Target, the constitutive methylated-DNA--protein-cysteine methyltransferase from Bacteroidota: MSNDLSSLYLKVWELTAQVPYGRVTTYGAIANAIGSKSSARFVGIALAHCYLAPFYVPAHRVVNRNGLLTGRHHFPGNQMQELLENEGIIVTDNQVKKFKELFWQDWNERQCK

Starting antibody Fv, numbered sequentially along each chain: VH: QVQLVQSGAEVKKPGSSVKVSCKASGGNFKRATIHWVRQAPGQGLEWMGGIILLIEYADYNQRFKGRVTITADESTSTAYMELSSLRSEDTAVYYCARHKRNKDTGTFESYWGQGTLVTVSS VL: DIVMTQTPLSLSVTPGQPASISCRSSQSLLQINGLTFLHWYLQKPGQSPQLLIYFASNRASGVPDRFSGSGSGTDFTLKISRVEAEDVGVYYCMQDVQWPLTFGQGTKLEIK

Co-folded model of the target and the binder:
């Protein structure tokens, strides 16, 4: 029972850690990669606790389906936007510019070799 | 304000087990990570493992794989480290430490227990 | 595993003189969020380790300003501008990038 919960948290953190520099993904994309035991809401909850992970988790690279920084309140001040801007991602009105070009969800390509 | 108080010194025979407790007060126990670090006499610090209390996830240094178990009891705000199949080279001071990255201030906090001497001798 | 290497392993300093301790990591400790996950601890004789410097350069609460940390990527330095008697003990660097957490070997500081 507790193993199922920790497994889901770790999976969210692991999948997020694979998101490349300069790219973004969504809560829904991570949920889909995990499957039926996860949801976009759960992904958001797990990322709010990513400071507990045993490795670095780039939670700033996860935005909502419209490219909005809905998770920004989990970062000090304006840090979520600053982290994205340091990677060359333009953010205006809490939204990632060119979101469709920057959207990444290529976890499954590593399995299809 | 965070305090970690460990159980008292122990003398053990080779082949036995020891379980050291670490009682936390202050702060939010569930939102912490508790690490266990040992120090043999005259030697440096060696990480043994840690537990993420929110999700009860423990993992260990490969050097101790199979001999260390880290658990916690939220109701008593206490973490435990059990080391089995004790050898003379396990004689050391065992510390628990609480690490927390404070998301509101962007800082790092690190609090240590007083240490527990475990002596393994025949 | 990230290997942490400290130099020197022992340091004998005349009171009032500066001291410098180096720490090198086997891989970069700079994370993409701009923070460097390198911390410095002091273990005074008979005591538990205590945090001195976090994220390479920030002094922990209550630490005198004669202590400073610097460095980037893989090379880090702890400096004490004027060593005092209370500074004796063993200094450790530690990386907090990933488990297993790893420490340098320690630098023992003594007063001449």
């Amino acid at each position: 029972m507790s193993n199922d919960l920790s497994s889901l948290y770790l999976k969210v953190w692991e999948l997020t850690a694979q998101v490349p520099y300069g790219r973004v993904t969504t809560y829904g994309a991570i949920a889909n990669a995990i499957g039926s035991k996860s949801s976009a809401r759960f992904v958001g909850i797990a990322l709010a606790h990513c400071y507990l992970a045993p490795f670095y988790v780039p939670a700033h690279r996860v935005v909502n389906r419209n490219g909005l920084l809905t998770g920004r309140h989990h970062f000090p001040g304006n840090q979520m936007q600053e982290l994205l801007e340091n990677e060359g991602i333009i953010v205006t009105d809490n939204q990632v510019k060119k979101f469709k070009e920057l959207f990444w969800q290529d976890w499954n390509e590593r399995q299809c070799k | 304000q965070v305090q970690l108080v460990q159980s008292g010194a122990e003398v053990k025979k080779p082949g036995s087990s020891v379980k050291v407790s670490c009682k936390a007060s202050g702060g939010n126990f569930k939102r912490a990570t508790i690490h266990w670090v040992r120090q043999a006499p005259g030697q440096g610090l060696e990480w043994m493992g840690g537990i993420i209390l929110l999700i009860e996830y423990a993992d260990y240094n490969q050097r101790f794989k199979g001999r260390v178990t880290i658990t916690a009891d939220e109701s008593t705000s206490t973490a435990y480290m059990e080391l089995s199949s004790l050898r003379s080279e396990d004689t050391a001071v065992y510390y628990c430490a609480r690490h927390k990255r404070n998301k509101d201030t962007g800082t790092f906090e690190s609090y240590w227990g007083q240490g527990t001497l475990v002596t393994v001798s025949s | 595993d990230i290997v942490m290497t400290q130099t020197p392993l022992s340091l004998s300093v005349t009171p009032g003189q500066p001291a410098s301790i180096s720490c090198r990591s086997s891989q970069s400790l700079l994370q993409i969020n701009g923070l460097t996950f390198l911390h410095w601890y002091l273990q005074k004789p008979g005591q538990s380790p205590q945090l001195l410097i976090y994220f390479a350069s920030n002094r922990a609460s209550g630490v005198p300003d004669r202590f400073s940390g610097s460095g980037s990527g893989t090379d880090f330095t702890l400096k004490i501008s004027r060593v005092e008697a209370e500074d004796v003990g063993v200094y450790y660097c530690m990386q907090d990038v990933q488990w297993p957490l790893t420490f340098g070997q320690g630098t023992k500081l003594e007063i001449k």

The site spans helical surface and an adjoining loop. On the helical part, heavy-chain I52, L54, I55 and Y57 of CDR-H2 cover target S6, Y9, L10, W13, H49 and L52, while heavy-chain R101 hydrogen-bonds to the backbone of target Y51. Along the loop, light-chain W99 meets target P54, and light-chain Q31 and I32 meet target Y56. All structures and binding effects described here are computed, and however plausible, none has been measured.

## Heavy-chain Y57M/light-chain I32Q

Predicted binding is essentially unchanged by heavy-chain Y57M/light-chain I32Q, and the starting design remains the baseline. Methionine rests against target L10 as the tyrosine did. Glutamine keeps the contact with target Y56 and trades packing on H60 for a hydrogen bond to R61. Heavy-chain L54 also reaches target Y9. The substitutions may each be neutral, or they may offset one another.

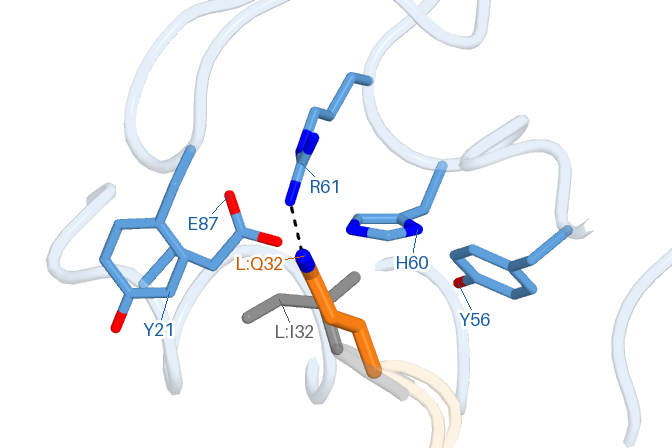
Light-chain I32Q, with the old side chain in gray, the new one in orange, and target Y56, H60 and R61 in blue. Only one of the repeated predictions is pictured each time, with dashes for its possible hydrogen bonds; the description keeps to bonds found in a majority of the models.

## Heavy-chain L54S

The predicted effect of heavy-chain L54S is strongly negative, so the baseline stands. Leucine lies against target H49 and L52, whereas the serine mutant cannot be placed reliably on the target. A small polar side chain probably cannot replace that hydrophobic packing.

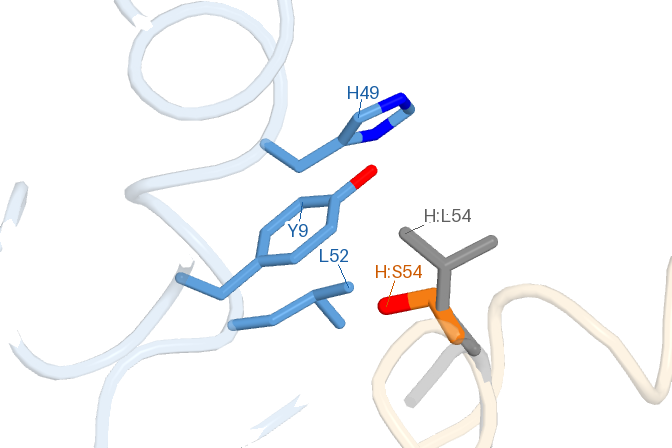
Heavy-chain L54S, superimposed on the baseline pose, near target Y9, H49 and L52.

## Heavy-chain R31D

With heavy-chain R31D, the modelled interface improves, and this mutant becomes the baseline. The CDR-H1 arginine only grazes target H49 and L52, while aspartate forms a hydrogen bond to target Y51. A short acceptor appears to suit this spot better than a long, flexible cation with no firm partner.

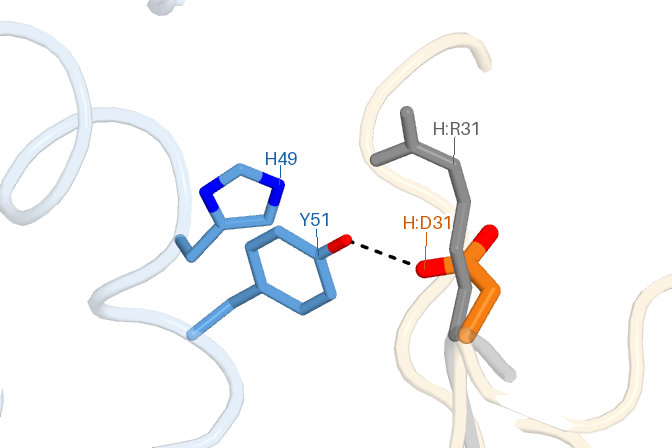
Heavy-chain R31D beside target H49 and Y51.

## Heavy-chain D104F

Heavy-chain D104F leaves predicted affinity about where it was and is not retained. The CDR-H3 aspartate has no persistent contact in this baseline. Phenylalanine reaches target H74, F75 and P76, and heavy-chain R101 adds a hydrogen bond to the backbone of target A53. The contacts do not explain why this brings no gain.

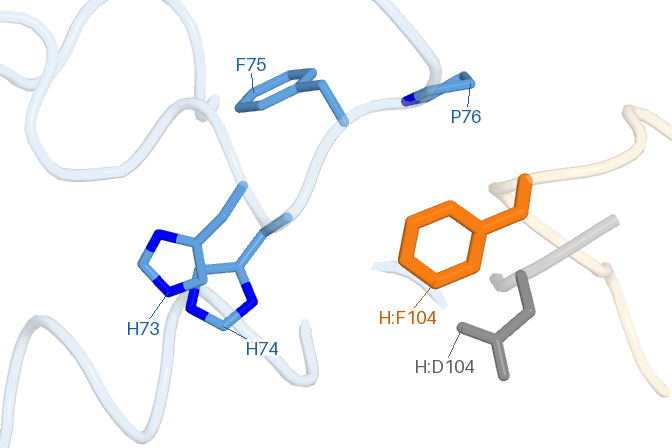
Heavy-chain D104F with target H74, F75 and P76.

## Light-chain W99M

The light-chain W99M mutant is expected to be a much weaker binder and is set aside. In CDR-L3, tryptophan packs against target P54, and their backbones share a hydrogen bond. With methionine, no dependable binding arrangement emerges. Proline rings often stack well on aromatic faces, which a flexible thioether is unlikely to imitate.

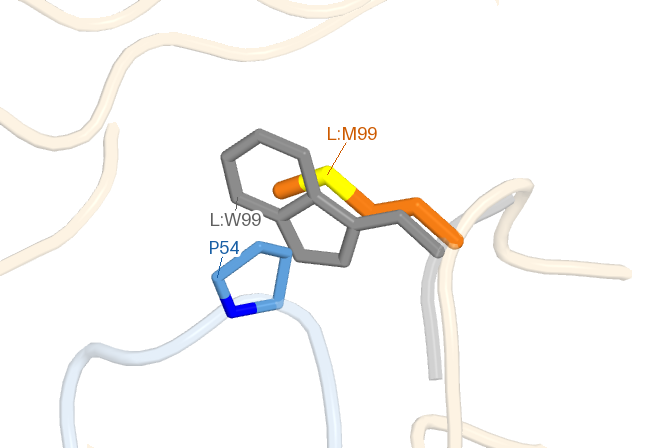
Light-chain W99M next to target P54.

## Heavy-chain I52V

For heavy-chain I52V, the predicted effect is roughly neutral, and isoleucine stays. In the current baseline it fits against target W13, L52 and P54, which the shorter valine only brushes. Light-chain Q31 also loses target Y56. New contacts may compensate: heavy-chain I55, R101 and K103 pick up target L10, the A53 backbone and Y56, respectively.

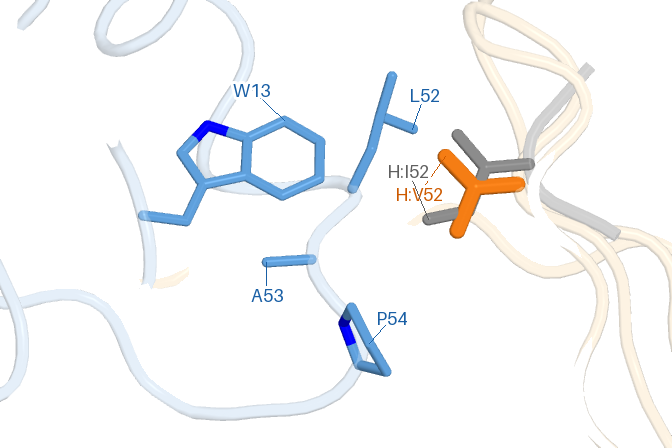
Heavy-chain I52V among target W13, L52 and P54.

## Heavy-chain Y57E

Predicted affinity is lower with heavy-chain Y57E, so tyrosine is kept. Both side chains contact target L10, and heavy-chain I55 now does too, so the contacts alone do not account for the loss. Since methionine seemed tolerated in the earlier double mutant, the cost may come from placing a charge against a hydrophobic leucine.

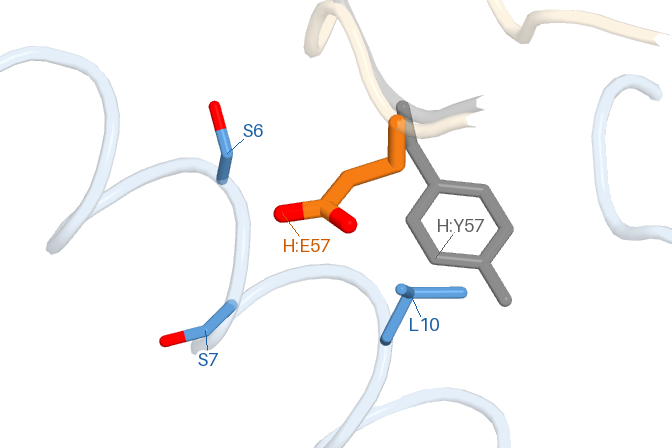
Heavy-chain Y57E near target S6, S7 and L10.

## Heavy-chain N102G/light-chain I32F

Heavy-chain N102G/light-chain I32F has a positive predicted effect, and both substitutions join heavy-chain R31D in the baseline. Phenylalanine preserves the isoleucine's packing on target Y56 and extends it to Y21. Glycine lightly touches target Y51, where asparagine had no lasting contact. The benefit could reflect added aromatic packing, more backbone freedom in CDR-H3, or both, as this mutant does not separate them.

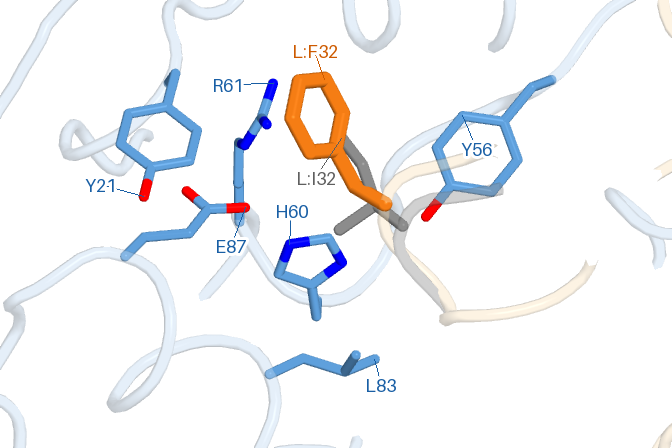
Light-chain I32F with target Y21, Y56, H60 and R61.

## Heavy-chain I55Y/light-chain Q31I

Combining heavy-chain I55Y/light-chain Q31I sharply reduces predicted binding, and neither is carried forward. In the baseline, heavy-chain I55 nestles against target S6, Y9 and W13, and light-chain Q31 lies on target Y56. The mutant's position on the target is too uncertain to assign contacts. Tyrosine may be too bulky for that helical surface, or the branched isoleucine may fit poorly by the loop.

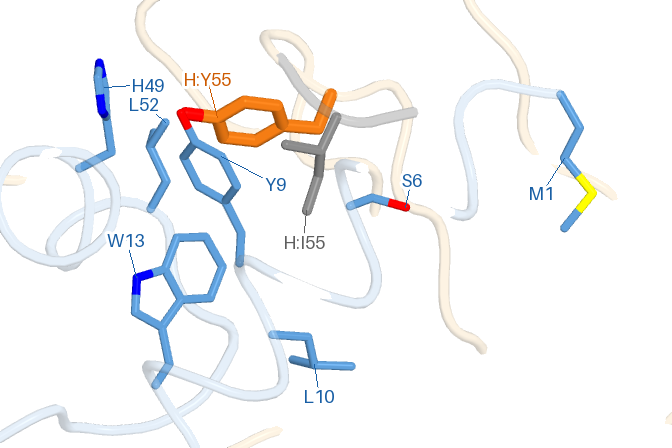
Heavy-chain I55Y alongside target S6, Y9 and W13.

## Light-chain N33W

The modelled interface deteriorates with light-chain N33W, leaving the baseline as it is. The asparagine packs against target Y56 and makes a backbone hydrogen bond with it. Tryptophan gives up these interactions for a glancing contact with target L83, and neighbouring light-chain F32 loses target Y21. The large ring probably disturbs how CDR-L1 sits on the target.

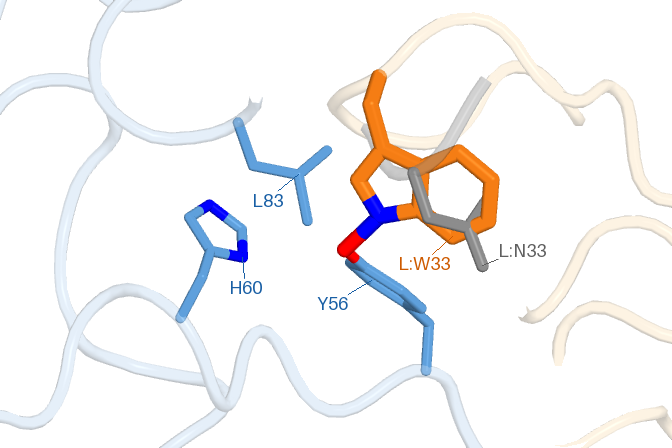
Light-chain N33W with target Y56, H60 and L83.

## Light-chain W99F

Light-chain W99F gives much lower predicted affinity and is dropped. Phenylalanine still lies against target P54, but the hydrogen bond between the backbones disappears. Together with the methionine result, this suggests that neither hydrophobicity nor an aromatic ring is enough. The full indole may be what holds the backbones in register.

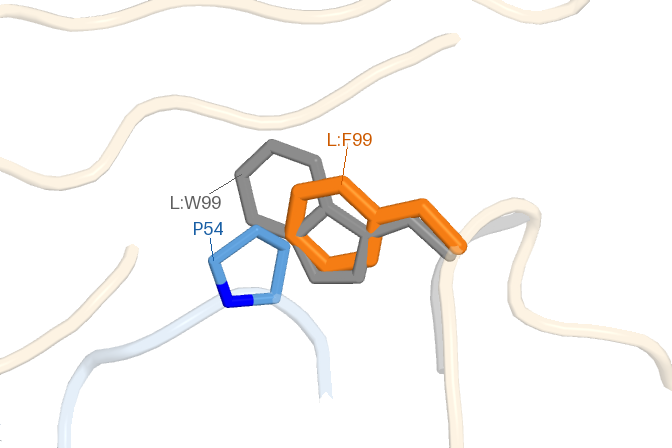
Light-chain W99F beside target P54.

## Heavy-chain L54H/light-chain F32M

The heavy-chain L54H/light-chain F32M mutant is expected to be a weaker binder, so the baseline holds. Histidine keeps the leucine's contacts with target H49 and L52, adding packing on Y9 and a hydrogen bond to H49. Methionine touches target Y21 and Y56 just as phenylalanine does. These contacts offer no clear cause. Burying a polar imidazole may cost more than its hydrogen bond returns, but either substitution could be responsible.

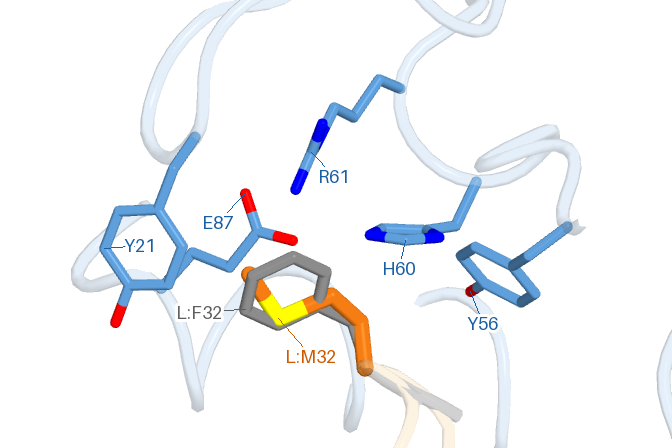
Light-chain F32M near target Y21 and Y56.

## Heavy-chain R101L/light-chain V97I

Under heavy-chain R101L/light-chain V97I, the modelled interface deteriorates severely, and the pair is discarded. Arginine hydrogen-bonds to the target backbone at Y51 and A53, whereas leucine, with no side-chain donor, merely rests on Y51. The valine skims target P54, F55 and Y56, and isoleucine skims only F55. Light-chain F32 and N33 also lose their packing on target Y21 and Y56, respectively. The missing arginine bonds are a plausible cause, though the light-chain substitution may contribute.

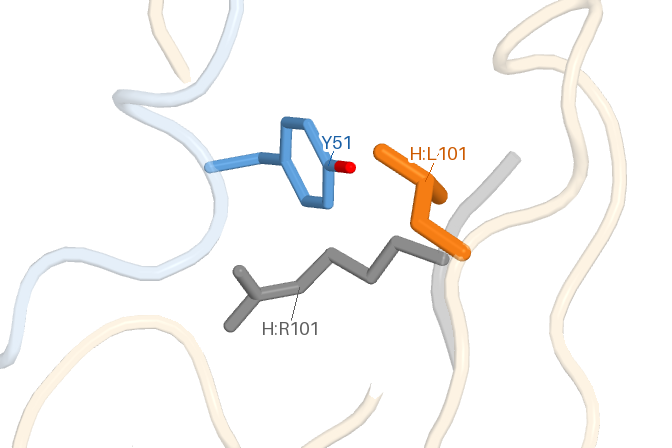
Heavy-chain R101L at target Y51, with the baseline binder superimposed on the mutant's pose.

## Light-chain F32S

Predicted binding is improved by light-chain F32S, which enters the baseline. Serine exchanges the ring's packing on target Y21 and Y56 for hydrogen bonds to Y56 and R61. Light-chain F37 now packs against target Y56, and light-chain V97 pairs with it through a hydrogen bond between backbones. A small polar residue seems to let the light chain settle around this tyrosine. Glutamine also reached target R61 in the first mutant, without a net gain, so size may matter along with polarity.

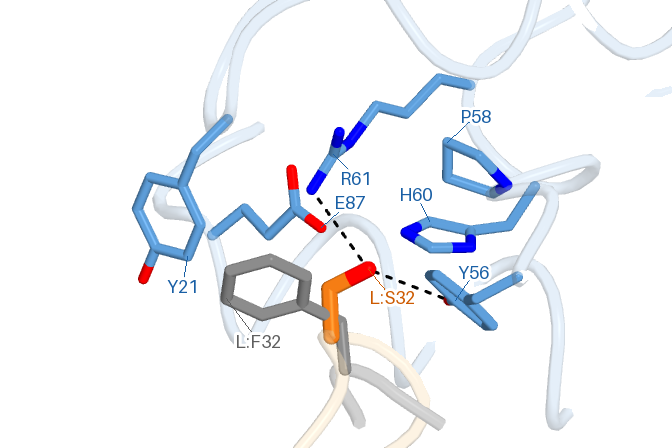
Light-chain F32S among target Y21, Y56 and R61.

## The resulting design and what the target favors

The best design overall carries heavy-chain R31D/N102G and light-chain I32S relative to the start. It is expected to be a much stronger binder, and its interface is modelled with confidence.

Final sequence: VH: QVQLVQSGAEVKKPGSSVKVSCKASGGNFKDATIHWVRQAPGQGLEWMGGIILLIEYADYNQRFKGRVTITADESTSTAYMELSSLRSEDTAVYYCARHKRGKDTGTFESYWGQGTLVTVSS VL: DIVMTQTPLSLSVTPGQPASISCRSSQSLLQSNGLTFLHWYLQKPGQSPQLLIYFASNRASGVPDRFSGSGSGTDFTLKISRVEAEDVGVYYCMQDVQWPLTFGQGTKLEIK

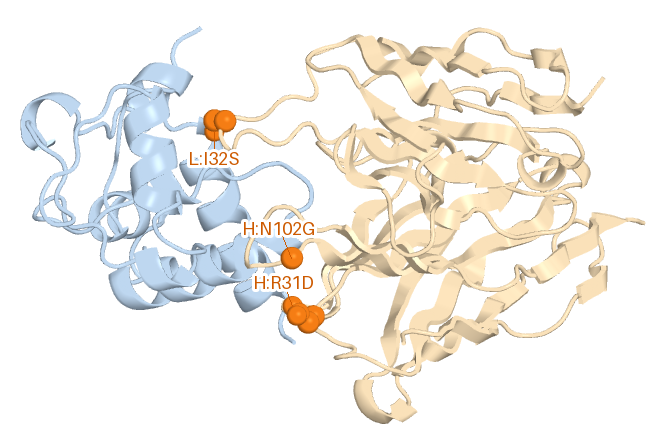
The whole final complex, with the target in pale blue, the binder in pale orange, and side chains that differ from the start as orange spheres.

On the target's helical surface, the predictions favor uncharged, largely hydrophobic side chains: heavy-chain L54 against target H49 and L52, heavy-chain I55 against target Y9 and W13, and heavy-chain Y57 against target L10. Heavy-chain position 52 accepts isoleucine or valine. Around target Y51, they favor hydrogen bonding from heavy-chain D31 and R101. Heavy-chain G102 is compatible with this arrangement, though its own contribution is unresolved.

Along the target's loop, the predictions favor tryptophan at light-chain position 99 against target P54, and compact polar residues, light-chain S32 and N33, around target Y56. They disfavor a smaller replacement for that tryptophan, a bulky ring at light-chain position 33, serine at heavy-chain position 54 and negative charge at heavy-chain position 57. Extra contact alone, as from phenylalanine at heavy-chain position 104, need not raise predicted affinity.